# Side-chain substitutions in a minibinder against a MarR family regulator

The target is a MarR family transcriptional regulator from Nocardioides.

Target sequence: MARQGWNEIGRLFVQELLAQTSTGEATALTVADSIDMDEAESANLMAWLAGERLVCEVENPDASYCDPYTTGPIVATARGRAFAESGMVPDGPAMGWPNAWDQLSKSW

Starting minibinder sequence: SMPMTNVFKLEEAIEALKELVSDDEVKEILKAMVESPDRGGEAEFEGDDGRRYRLRLLDAEPDGSLTITLRRLPPA

Predicted structure:
């Protein structure tokens, strides 16, 4: 499928993922089913979403990978939420763990 | 509601925790998550309702955006 096609269907997928995770848990299967996407296409889309760090597994101890065939709960990342809102994949990743603590300390 | 909440800012995590624990405990739980020794980015705690919960930081961005889950754990 063309790369531009992944952006459009990926946006729909992540929008539905955000909707489902606003009230509970979601899996790739529950999201794919909701948008009428077959299992093979959903796995290919998940590989792309995971590669762009737009989704991640909730229960993965490393928190750095999302298996495209995961059957466990997934969530959109902050990158995924931005992608769902704009339709554009954000620039590459960086970790801000110490920055997050600094912001917490200032908020109190 | 369902046993999980996904939030993208510290303020949202604070508000979610305030529904489960006292204000004094919120800071301790967030600090435990951030200071997790293996960079797992998680803290487990008991809410005022006696149930067990897990707060986990899954990802962070340079602009301060976060990916945090707060999950109610199954009964022991």
């Amino acid at each position: 499928m063309a790369r531009q096609g992944w952006n459009e269907i990926g946006r729909l997928f992540v929008q539905e993922l955000l909707a489902q995770t606003s009230t509970g848990e979601a899996t790739a299967l529950t999201v794919a089913d909701s948008i009428d996407m077959d299992e093979a296409e959903s796995a290919n889309l998940m590989a792309w979403l995971a590669g762009e760090r737009l989704v991640c597994e909730v229960e993965n101890p490393d928190a750095s990978y999302c298996d495209p065939y995961t059957t466990g709960p997934i969530v959109a990342t902050a990158r995924g939420r931005a992608f769902a809102e704009s339709g554009m994949v954000p620039d590459g990743p960086a970790m801000g763990w110490p920055n997050a603590w600094d912001q917490l300390s200032k908020s109190w | 509601s369902m046993p999980m909440t996904n939030v993208f800012k510290l303020e949202e995590a604070i508000e979610a925790l305030k529904e489960l624990v006292s204000d004094d405990e919120v800071k301790e739980i967030l600090k435990a998550m951030v200071e997790s020794p293996d960079r797992g980015g998680e803290a487990e705690f008991e809410g005022d309702d006696g149930r067990r919960y897990r707060l986990r930081l899954l990802d962070a961005e340079p602009d301060g955006s976060l990916t945090i889950t707060l999950r109610r754990l199954p009964p022991a």

All structures and binding effects described here come from computation, not from measurement.

## The binder's loops and helices

The first round changes binder Phe8 to Met and Ala60 to Leu. Phe8, in a loop, rests against target Leu18, Thr77, Ala78 and Arg81, while Ala60, on strand 3, meets target Gly96. With both substitutions in place, predicted binding falls. The variant cannot be placed reliably, so contacts offer no explanation, and the starting design remains the baseline.

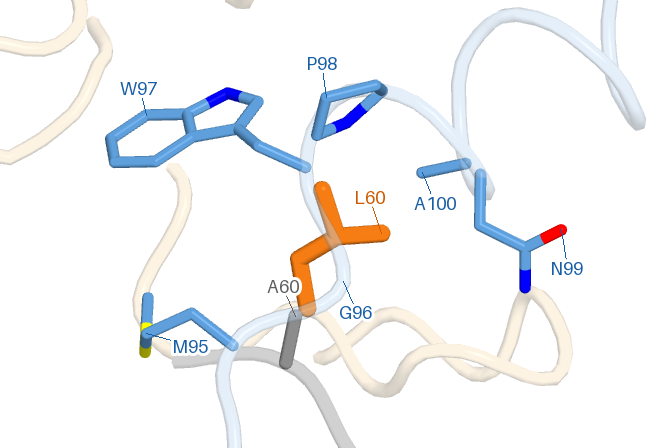
Ala60 to Leu is overlaid on the earlier pose near target Gly96 and Trp97, with the old side chain gray, the new one orange and target residues blue. In every panel, a dashed line is a polar contact in that particular model; only those that persist from model to model count as bonds in the text.

Next, binder Gly41, a loop residue that grazes target Trp97, changes to His. The computed change in binding is a decrease. No dependable pose emerges to show why, and the substitution is dropped.

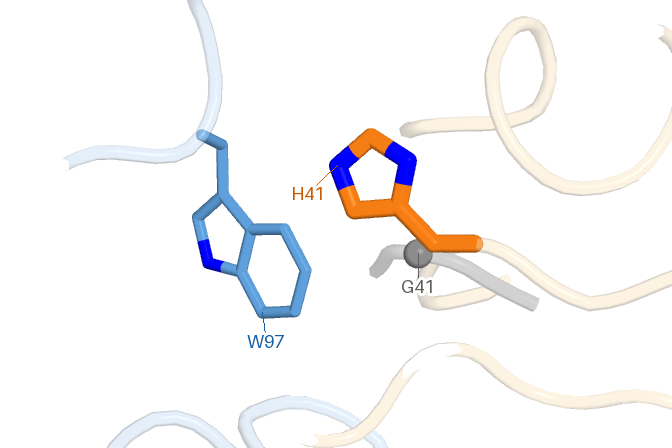
Gly41 to His is shown beside target Trp97.

The third round combines binder Thr5 to Ile, Leu10 to Arg, Leu30 to Glu and Pro37 to Gly. Leu10 (helix 1) and Leu30 (helix 2) touch target Leu104, and Leu30 also reaches Trp108. Thr5 (strand 1) and the loop residue Pro37 have no steady partners. With these applied, predicted binding is greatly enhanced, and the variant becomes the baseline.

Binder Arg10, Glu30 and Met33 now gather around target Trp108, while Ile5 and Gly37 make only glancing contacts. Binder Met4 and Asn6 gain backbone hydrogen bonds to target Gly24 and Thr21, although binder Lys27 and Val34 lose their packing. The added backbone pairing and the long side chains around the indole ring may explain the gain, but no single substitution can be credited.

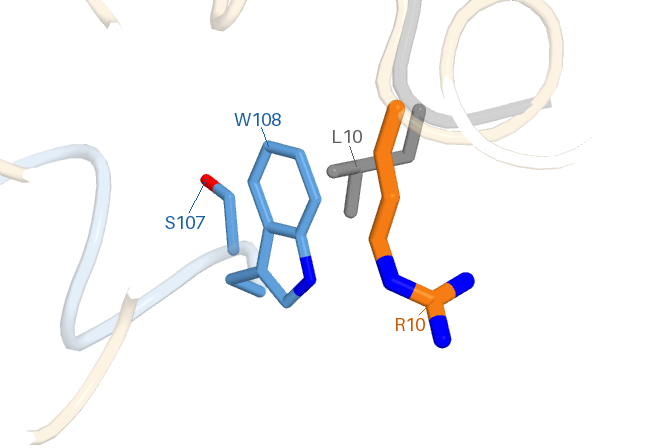
Leu10 to Arg appears near target Ser107 and Trp108, with the old binder overlaid on the new pose.

Binder Arg10, which lies against target Trp108, then changes to Tyr, and Gly37, which skims target Trp101, to Val. Under this pair, modelled affinity moves downward, so the baseline stands. Tyr10 contacts target Trp101 and Leu104 instead, and Val37 meets Asn99. Both recently gained backbone bonds disappear, as does the contact of binder Met33 with Trp108, which plausibly accounts for the decline.

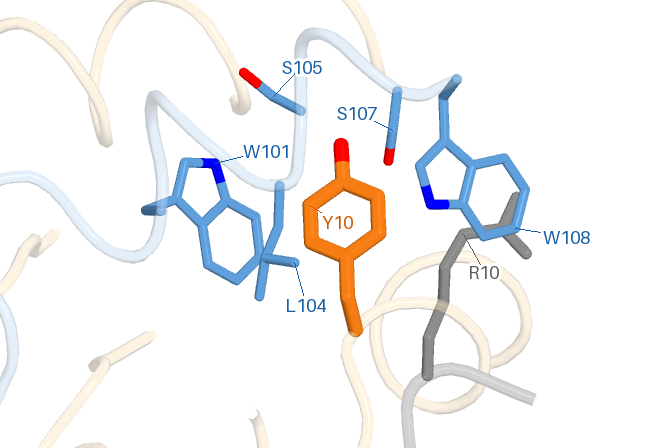
Arg10 to Tyr is shown with target Trp101, Leu104 and Trp108.

## The binder's sheet and amino-terminal segment

The fifth round changes binder Met2 to Phe and Leu57 to Ile. Met2, in the opening loop, brushes target Thr23, and Leu57, on strand 3, rests on target Leu104. According to the prediction, this variant binds better than the baseline, and both substitutions are kept. Phe2 has no stable contact here, whereas Ile57 reaches both Leu104 and Trp108. The extra nonpolar packing is a plausible cause, though it is not isolated.

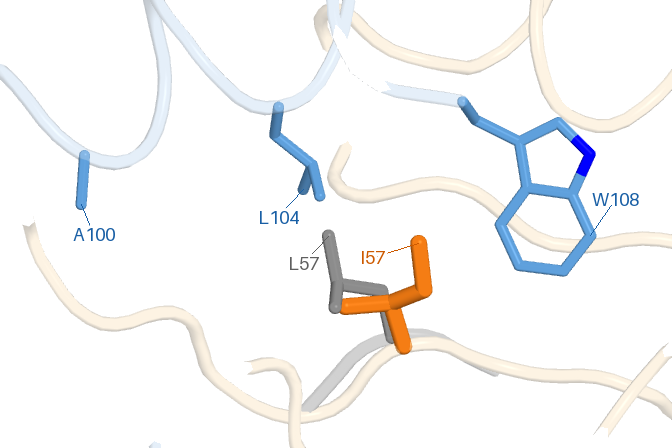
Leu57 to Ile is shown with target Ala100, Leu104 and Trp108.

Binder Ile14 to Leu and Leu55 to Phe follow. Ile14, on helix 1, scarcely reaches target Trp108, while Leu55, on strand 3, sits against it. With these in place, computed binding falls sharply, and neither is kept. Both positions retain their contacts, but binder Glu30 loses Trp108 as Leu66 gains it. The larger ring may disturb the fit around the tryptophan, although the contacts do not explain so large a loss.

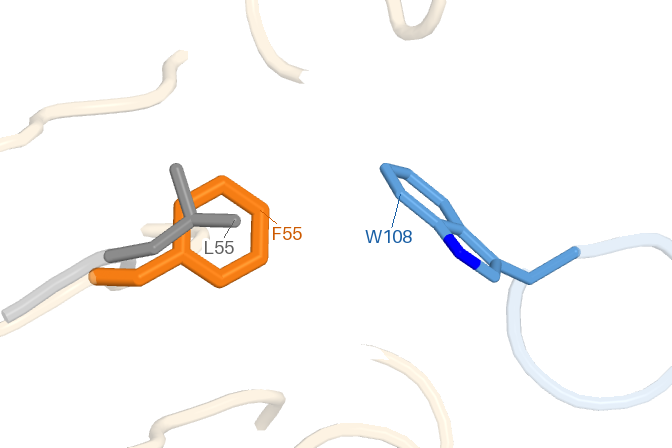
Leu55 to Phe is shown beside target Trp108.

The seventh round changes only binder Phe8 to Gln. The ring occupies a site formed by target Leu18, Ala76, Thr77, Ala78 and Arg81. The predicted change in binding is a large decrease, so Phe8 stays. Gln8 keeps only Arg81, and binder Asn6 loses its backbone bond to target Thr21. A flexible polar amide probably cannot replace the broad nonpolar surface that fills this site.

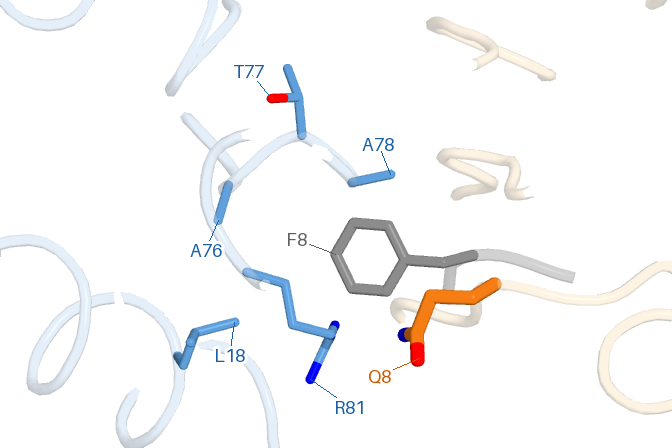
Phe8 to Gln is shown among target Leu18, Ala76, Thr77, Ala78 and Arg81.

Binder Pro3, in the opening loop and in faint contact with target Thr23 and Gly24, next changes to Thr. With this applied, binding is predicted to be enhanced, and Thr3 joins the baseline. Its backbone forms a hydrogen bond with that of Thr23, and binder Phe2 settles against the same residue. Proline has a constrained backbone and no amide hydrogen, so replacing it likely lets the two chains pair more fully.

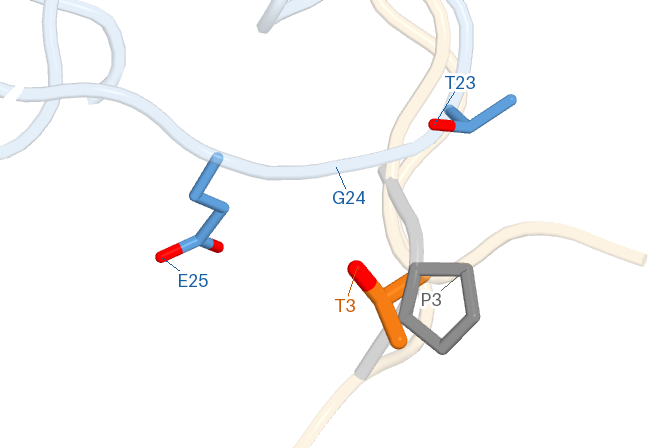
Pro3 to Thr is shown alongside target Thr23, Gly24 and Glu25.

## Binder loops and the target's carboxy-terminal region

The ninth round pairs binder Gly41 to His with Ile68 to Leu. Gly41 now has no steady partner, and Ile68, on strand 4, grazes target Trp108. Under these substitutions, modelled affinity hardly moves, and the baseline is retained. His41 meets target Trp101 and Leu68 lies against Trp108, but these contacts bring no evident benefit.

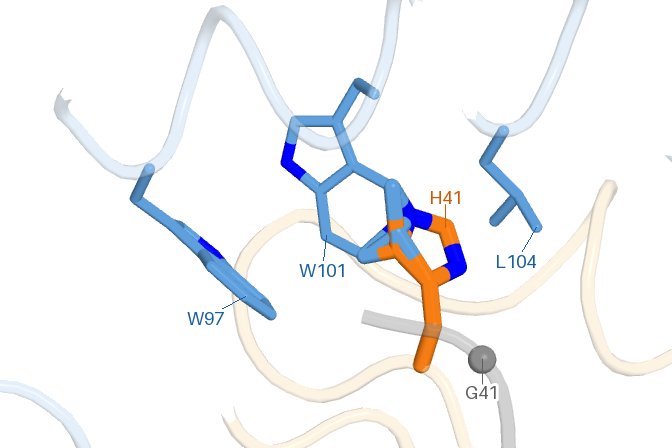
Gly41 to His is shown with target Trp97, Trp101 and Leu104.

The next variant carries binder Phe8 to Tyr, Ser22 to Pro, Gly37 to Pro and Ile57 to Leu. Phe8 fills its site beside target Leu18, Ile57 touches target Trp108, and loop residues Ser22 and Gly37 lack lasting contacts. The prediction has it binding far worse than the baseline, and it is discarded. Tyr8 preserves the ring's contacts and adds a hydrogen bond to the backbone of target Ala76. Leu57 shifts to target Trp97 and Leu104, and binder Leu55 also leaves Trp108. Poorer packing there, a buried hydroxyl or stiffened loops could each contribute.

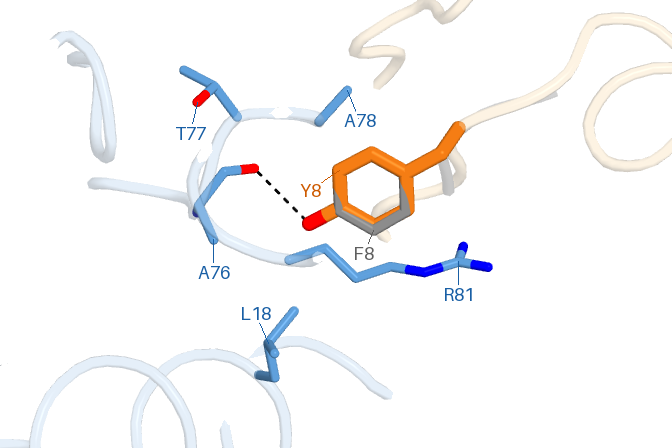
Phe8 to Tyr is shown among target Leu18, Ala76, Thr77, Ala78 and Arg81.

Binder Gly41, still without a steady contact, then changes to His alone. With this in place, predicted binding stays about level, and the baseline is unchanged. His41 touches target Leu104 and Ser105 and hydrogen-bonds to the latter's backbone. The same substitution is unfavorable in the starting design, so its effect apparently depends on the surrounding sequence.

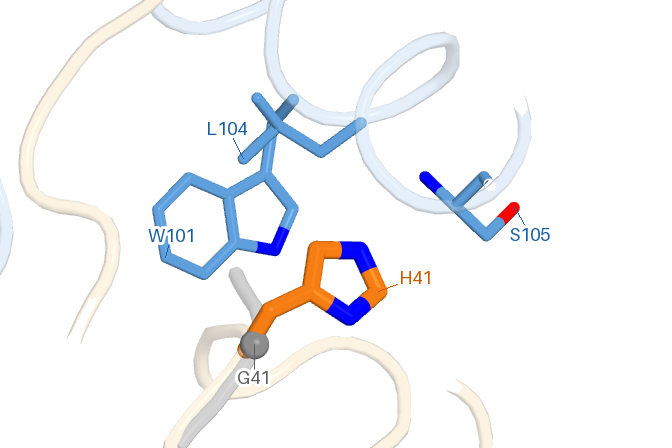
Gly41 to His is shown with target Trp101, Leu104 and Ser105.

The twelfth round joins binder Gly41 to His with Glu42 to Lys, on strand 2; neither original residue consistently touches the target. The computed change in binding is essentially none, and neither is adopted. His41 meets target Trp97, Trp101 and Leu104, while Lys42 finds no partner. Binder Ile68 replaces Leu55 on target Trp108, and binder Arg56 loses its bond to target Val58. The histidine's varying partners suggest that it has no well-defined site.

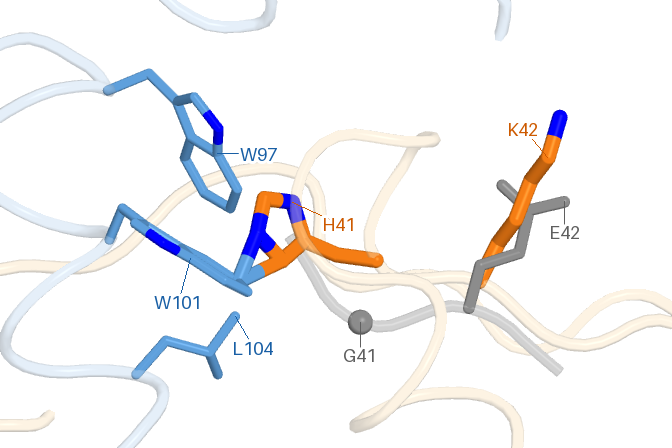
Gly41 to His and Glu42 to Lys are shown with target Trp97, Trp101 and Leu104.

## Polar contacts and neighboring packing

The thirteenth round changes binder Ile5 to Met, Asn6 to Asp, Leu58 to Tyr and Gly64 to Arg. On strand 1, Ile5 touches target Ser22, while Asn6 contacts Val75 and bonds to the backbones of Thr21 and Ala76. Leu58 (strand 3) rests on target Cys56, and Gly64 (strand 4) has no steady contact. With these applied, expected binding is greatly reduced, and the set is rejected. No reliable pose results. One possible cause is that the aspartate side chain, unlike that of asparagine, cannot donate a hydrogen bond.

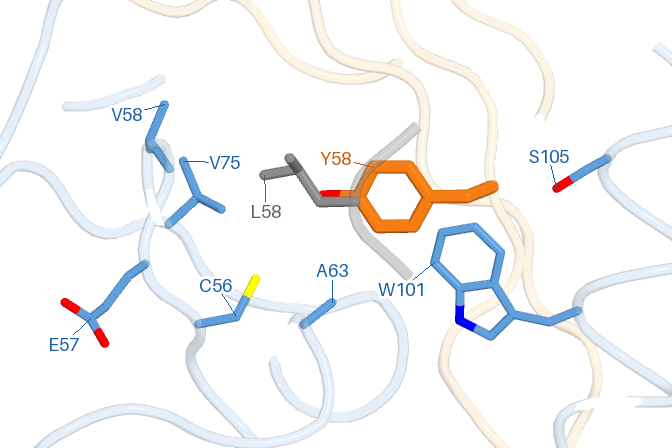
Leu58 to Tyr is overlaid on the earlier pose near target Cys56, Val58 and Val75.

Binder Ser1 to Gly, Ile5 to Leu, Arg10 to Glu and Arg56 to Glu come next. Ser1 skims target Thr23, Ile5 and Arg10 lie against target Ser22 and Trp108, and Arg56, on strand 3, bonds to the backbone of target Val58. Under this set, predicted affinity moves steeply downward, leaving the baseline in place. The binding geometry is uncertain, but two charge reversals could be costly against a target that is acidic overall.

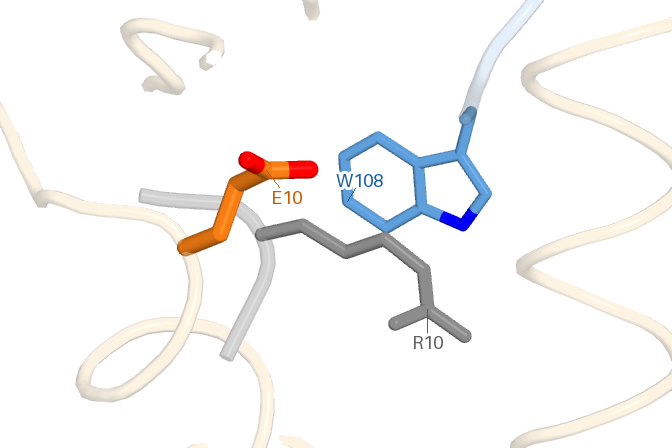
Arg10 to Glu is overlaid on the earlier pose beside target Trp108.

Binder Val34, on helix 2 at the fringe of target Trp108, then changes to Ala. According to the prediction, the variant binds much like the baseline, which is retained. Ala34 makes the same marginal contact, suggesting that this side chain contributes little.

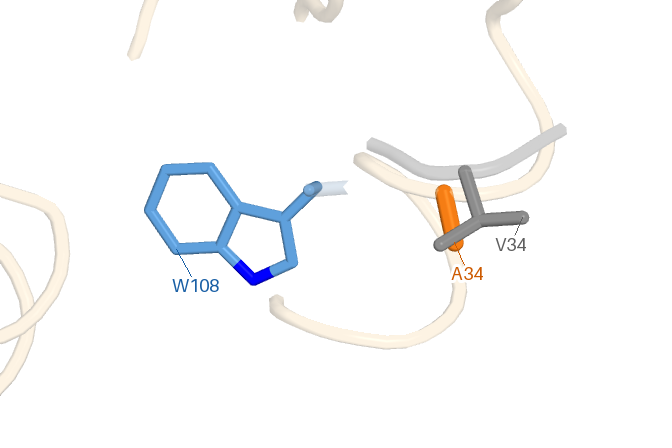
Val34 to Ala is shown near target Trp108.

The sixteenth round changes binder Phe2 to Gln and Ala60 to Glu. Phe2 rests on target Thr23, and Ala60 just reaches target Arg53. With both in place, modelled binding falls sharply, and neither is kept. Gln2 still touches Thr23 and bonds to the backbone of target Ser22, while Glu60 contacts target Leu104 and bonds to Ser107. Binder Thr3, however, loses its backbone bond to Thr23, a loss that the new contacts may not repay.

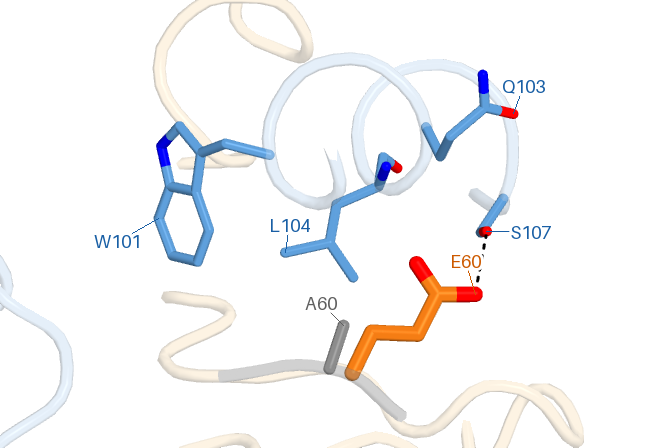
Ala60 to Glu is shown with target Trp101, Gln103, Leu104 and Ser107.

## The salt bridges of strands 3 and 4

The next round combines binder Ile14 to Ala, Ile57 to Lys, Leu58 to Ala and Arg71 to Glu. Ile57 and, faintly, Ile14 touch target Trp108, Leu58 covers target Cys56, and Arg71, on strand 4, forms salt bridges with target Glu25 and Glu59. The predicted change in binding is a large decrease, and the baseline stands. Without a trustworthy pose the cause is conjectural, but the set removes nonpolar surface and puts an acid where two target glutamates would repel it.

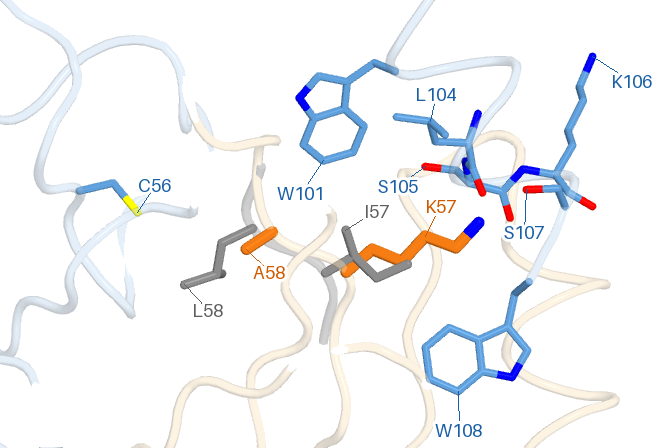
Leu58 to Ala and Ile57 to Lys are overlaid on the earlier pose near target Cys56, Leu104 and Trp108.

Binder Glu61 to Ile is then paired with Gly64 to Lys. Glu61, on strand 3, forms a salt bridge with target Arg53 and touches Arg79, whereas Gly64 has no regular partner. With these applied, computed binding is greatly reduced, and both are dropped. The pose shifts, with Ile61 on target Ala78 and Lys64 on Leu104, and binder Arg10, Met33 and Leu55 all leave Trp108. The lost salt bridge may help to orient the binder, though the lysine could also drive the shift.

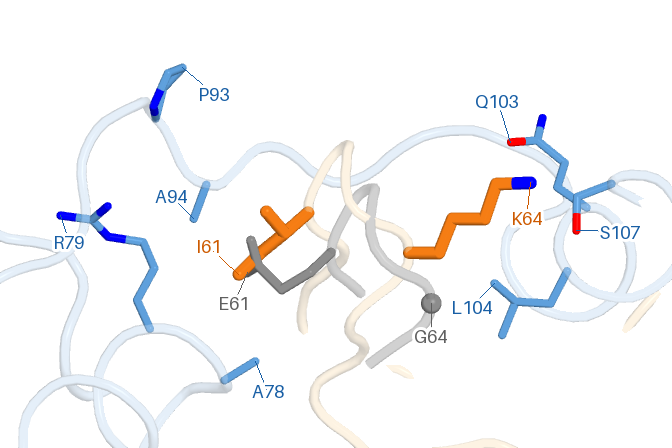
Glu61 to Ile and Gly64 to Lys are shown with target Ala78, Arg79 and Leu104.

The nineteenth round changes binder Phe8 to His, Asp59 to Leu, Ala60 to Ser and Ile68 to Asp. Phe8 fills the site at target Leu18, and Asp59, on strand 3, pairs with target Arg53 and touches Ala63. Ala60 and Ile68 graze target Arg53 and Trp108, respectively. Under these substitutions, predicted affinity moves far downward, and none is retained. No pose is dependable, though a more polar ring, a lost salt bridge and a charge near the tryptophan are all plausible liabilities.

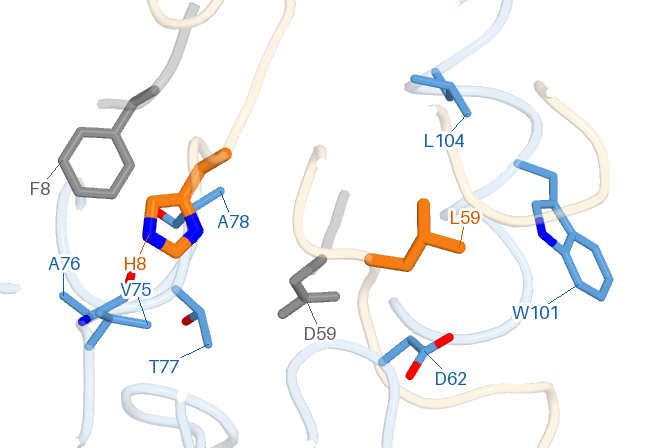
Asp59 to Leu and Phe8 to His are overlaid on the earlier pose near target Asp62, Ala76, Thr77 and Ala78.

## The interface as a whole

The best design is the baseline set in the eighth round, carrying Met2 to Phe, Pro3 to Thr, Thr5 to Ile, Leu10 to Arg, Leu30 to Glu, Pro37 to Gly and Leu57 to Ile. Its interface is modelled with confidence, and it is predicted to bind far better than the starting design.

Final sequence: SFTMINVFKREEAIEALKELVSDDEVKEIEKAMVESGDRGGEAEFEGDDGRRYRLRILDAEPDGSLTITLRRLPPA

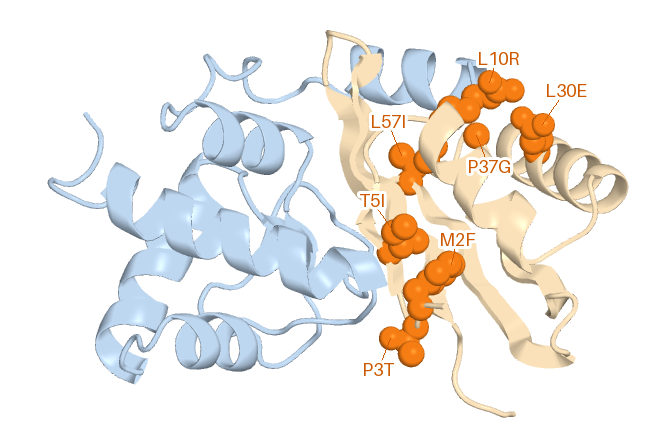
The final complex shows the target in pale blue and the binder in pale orange, with side chains that differ from the start as orange spheres.

The predictions favor a binder whose residues 3, 4 and 6 pair through their backbones with target Thr23, Gly24 and Thr21, with Thr preferred to Pro at position 3. They favor Phe at position 8, in the site between target Leu18 and Arg81, where Gln alone is very costly. They also favor surrounding target Trp108 with the long side chains of binder Arg10, Glu30 and Met33 and the aliphatic Ala13, Leu55 and Ile57.

Along the sheet, the favored design keeps nonpolar Leu58 on target Cys56, acids at positions 59 and 61 facing target Arg53, and Arg71 facing target Glu25 and Glu59, although these positions are varied only in combinations. Histidine at binder position 41 and Ala at 34 offer no predicted gain. The changes to avoid are those that break the backbone pairing, draw side chains away from Trp108 or remove complementary charges, even when they add contacts elsewhere.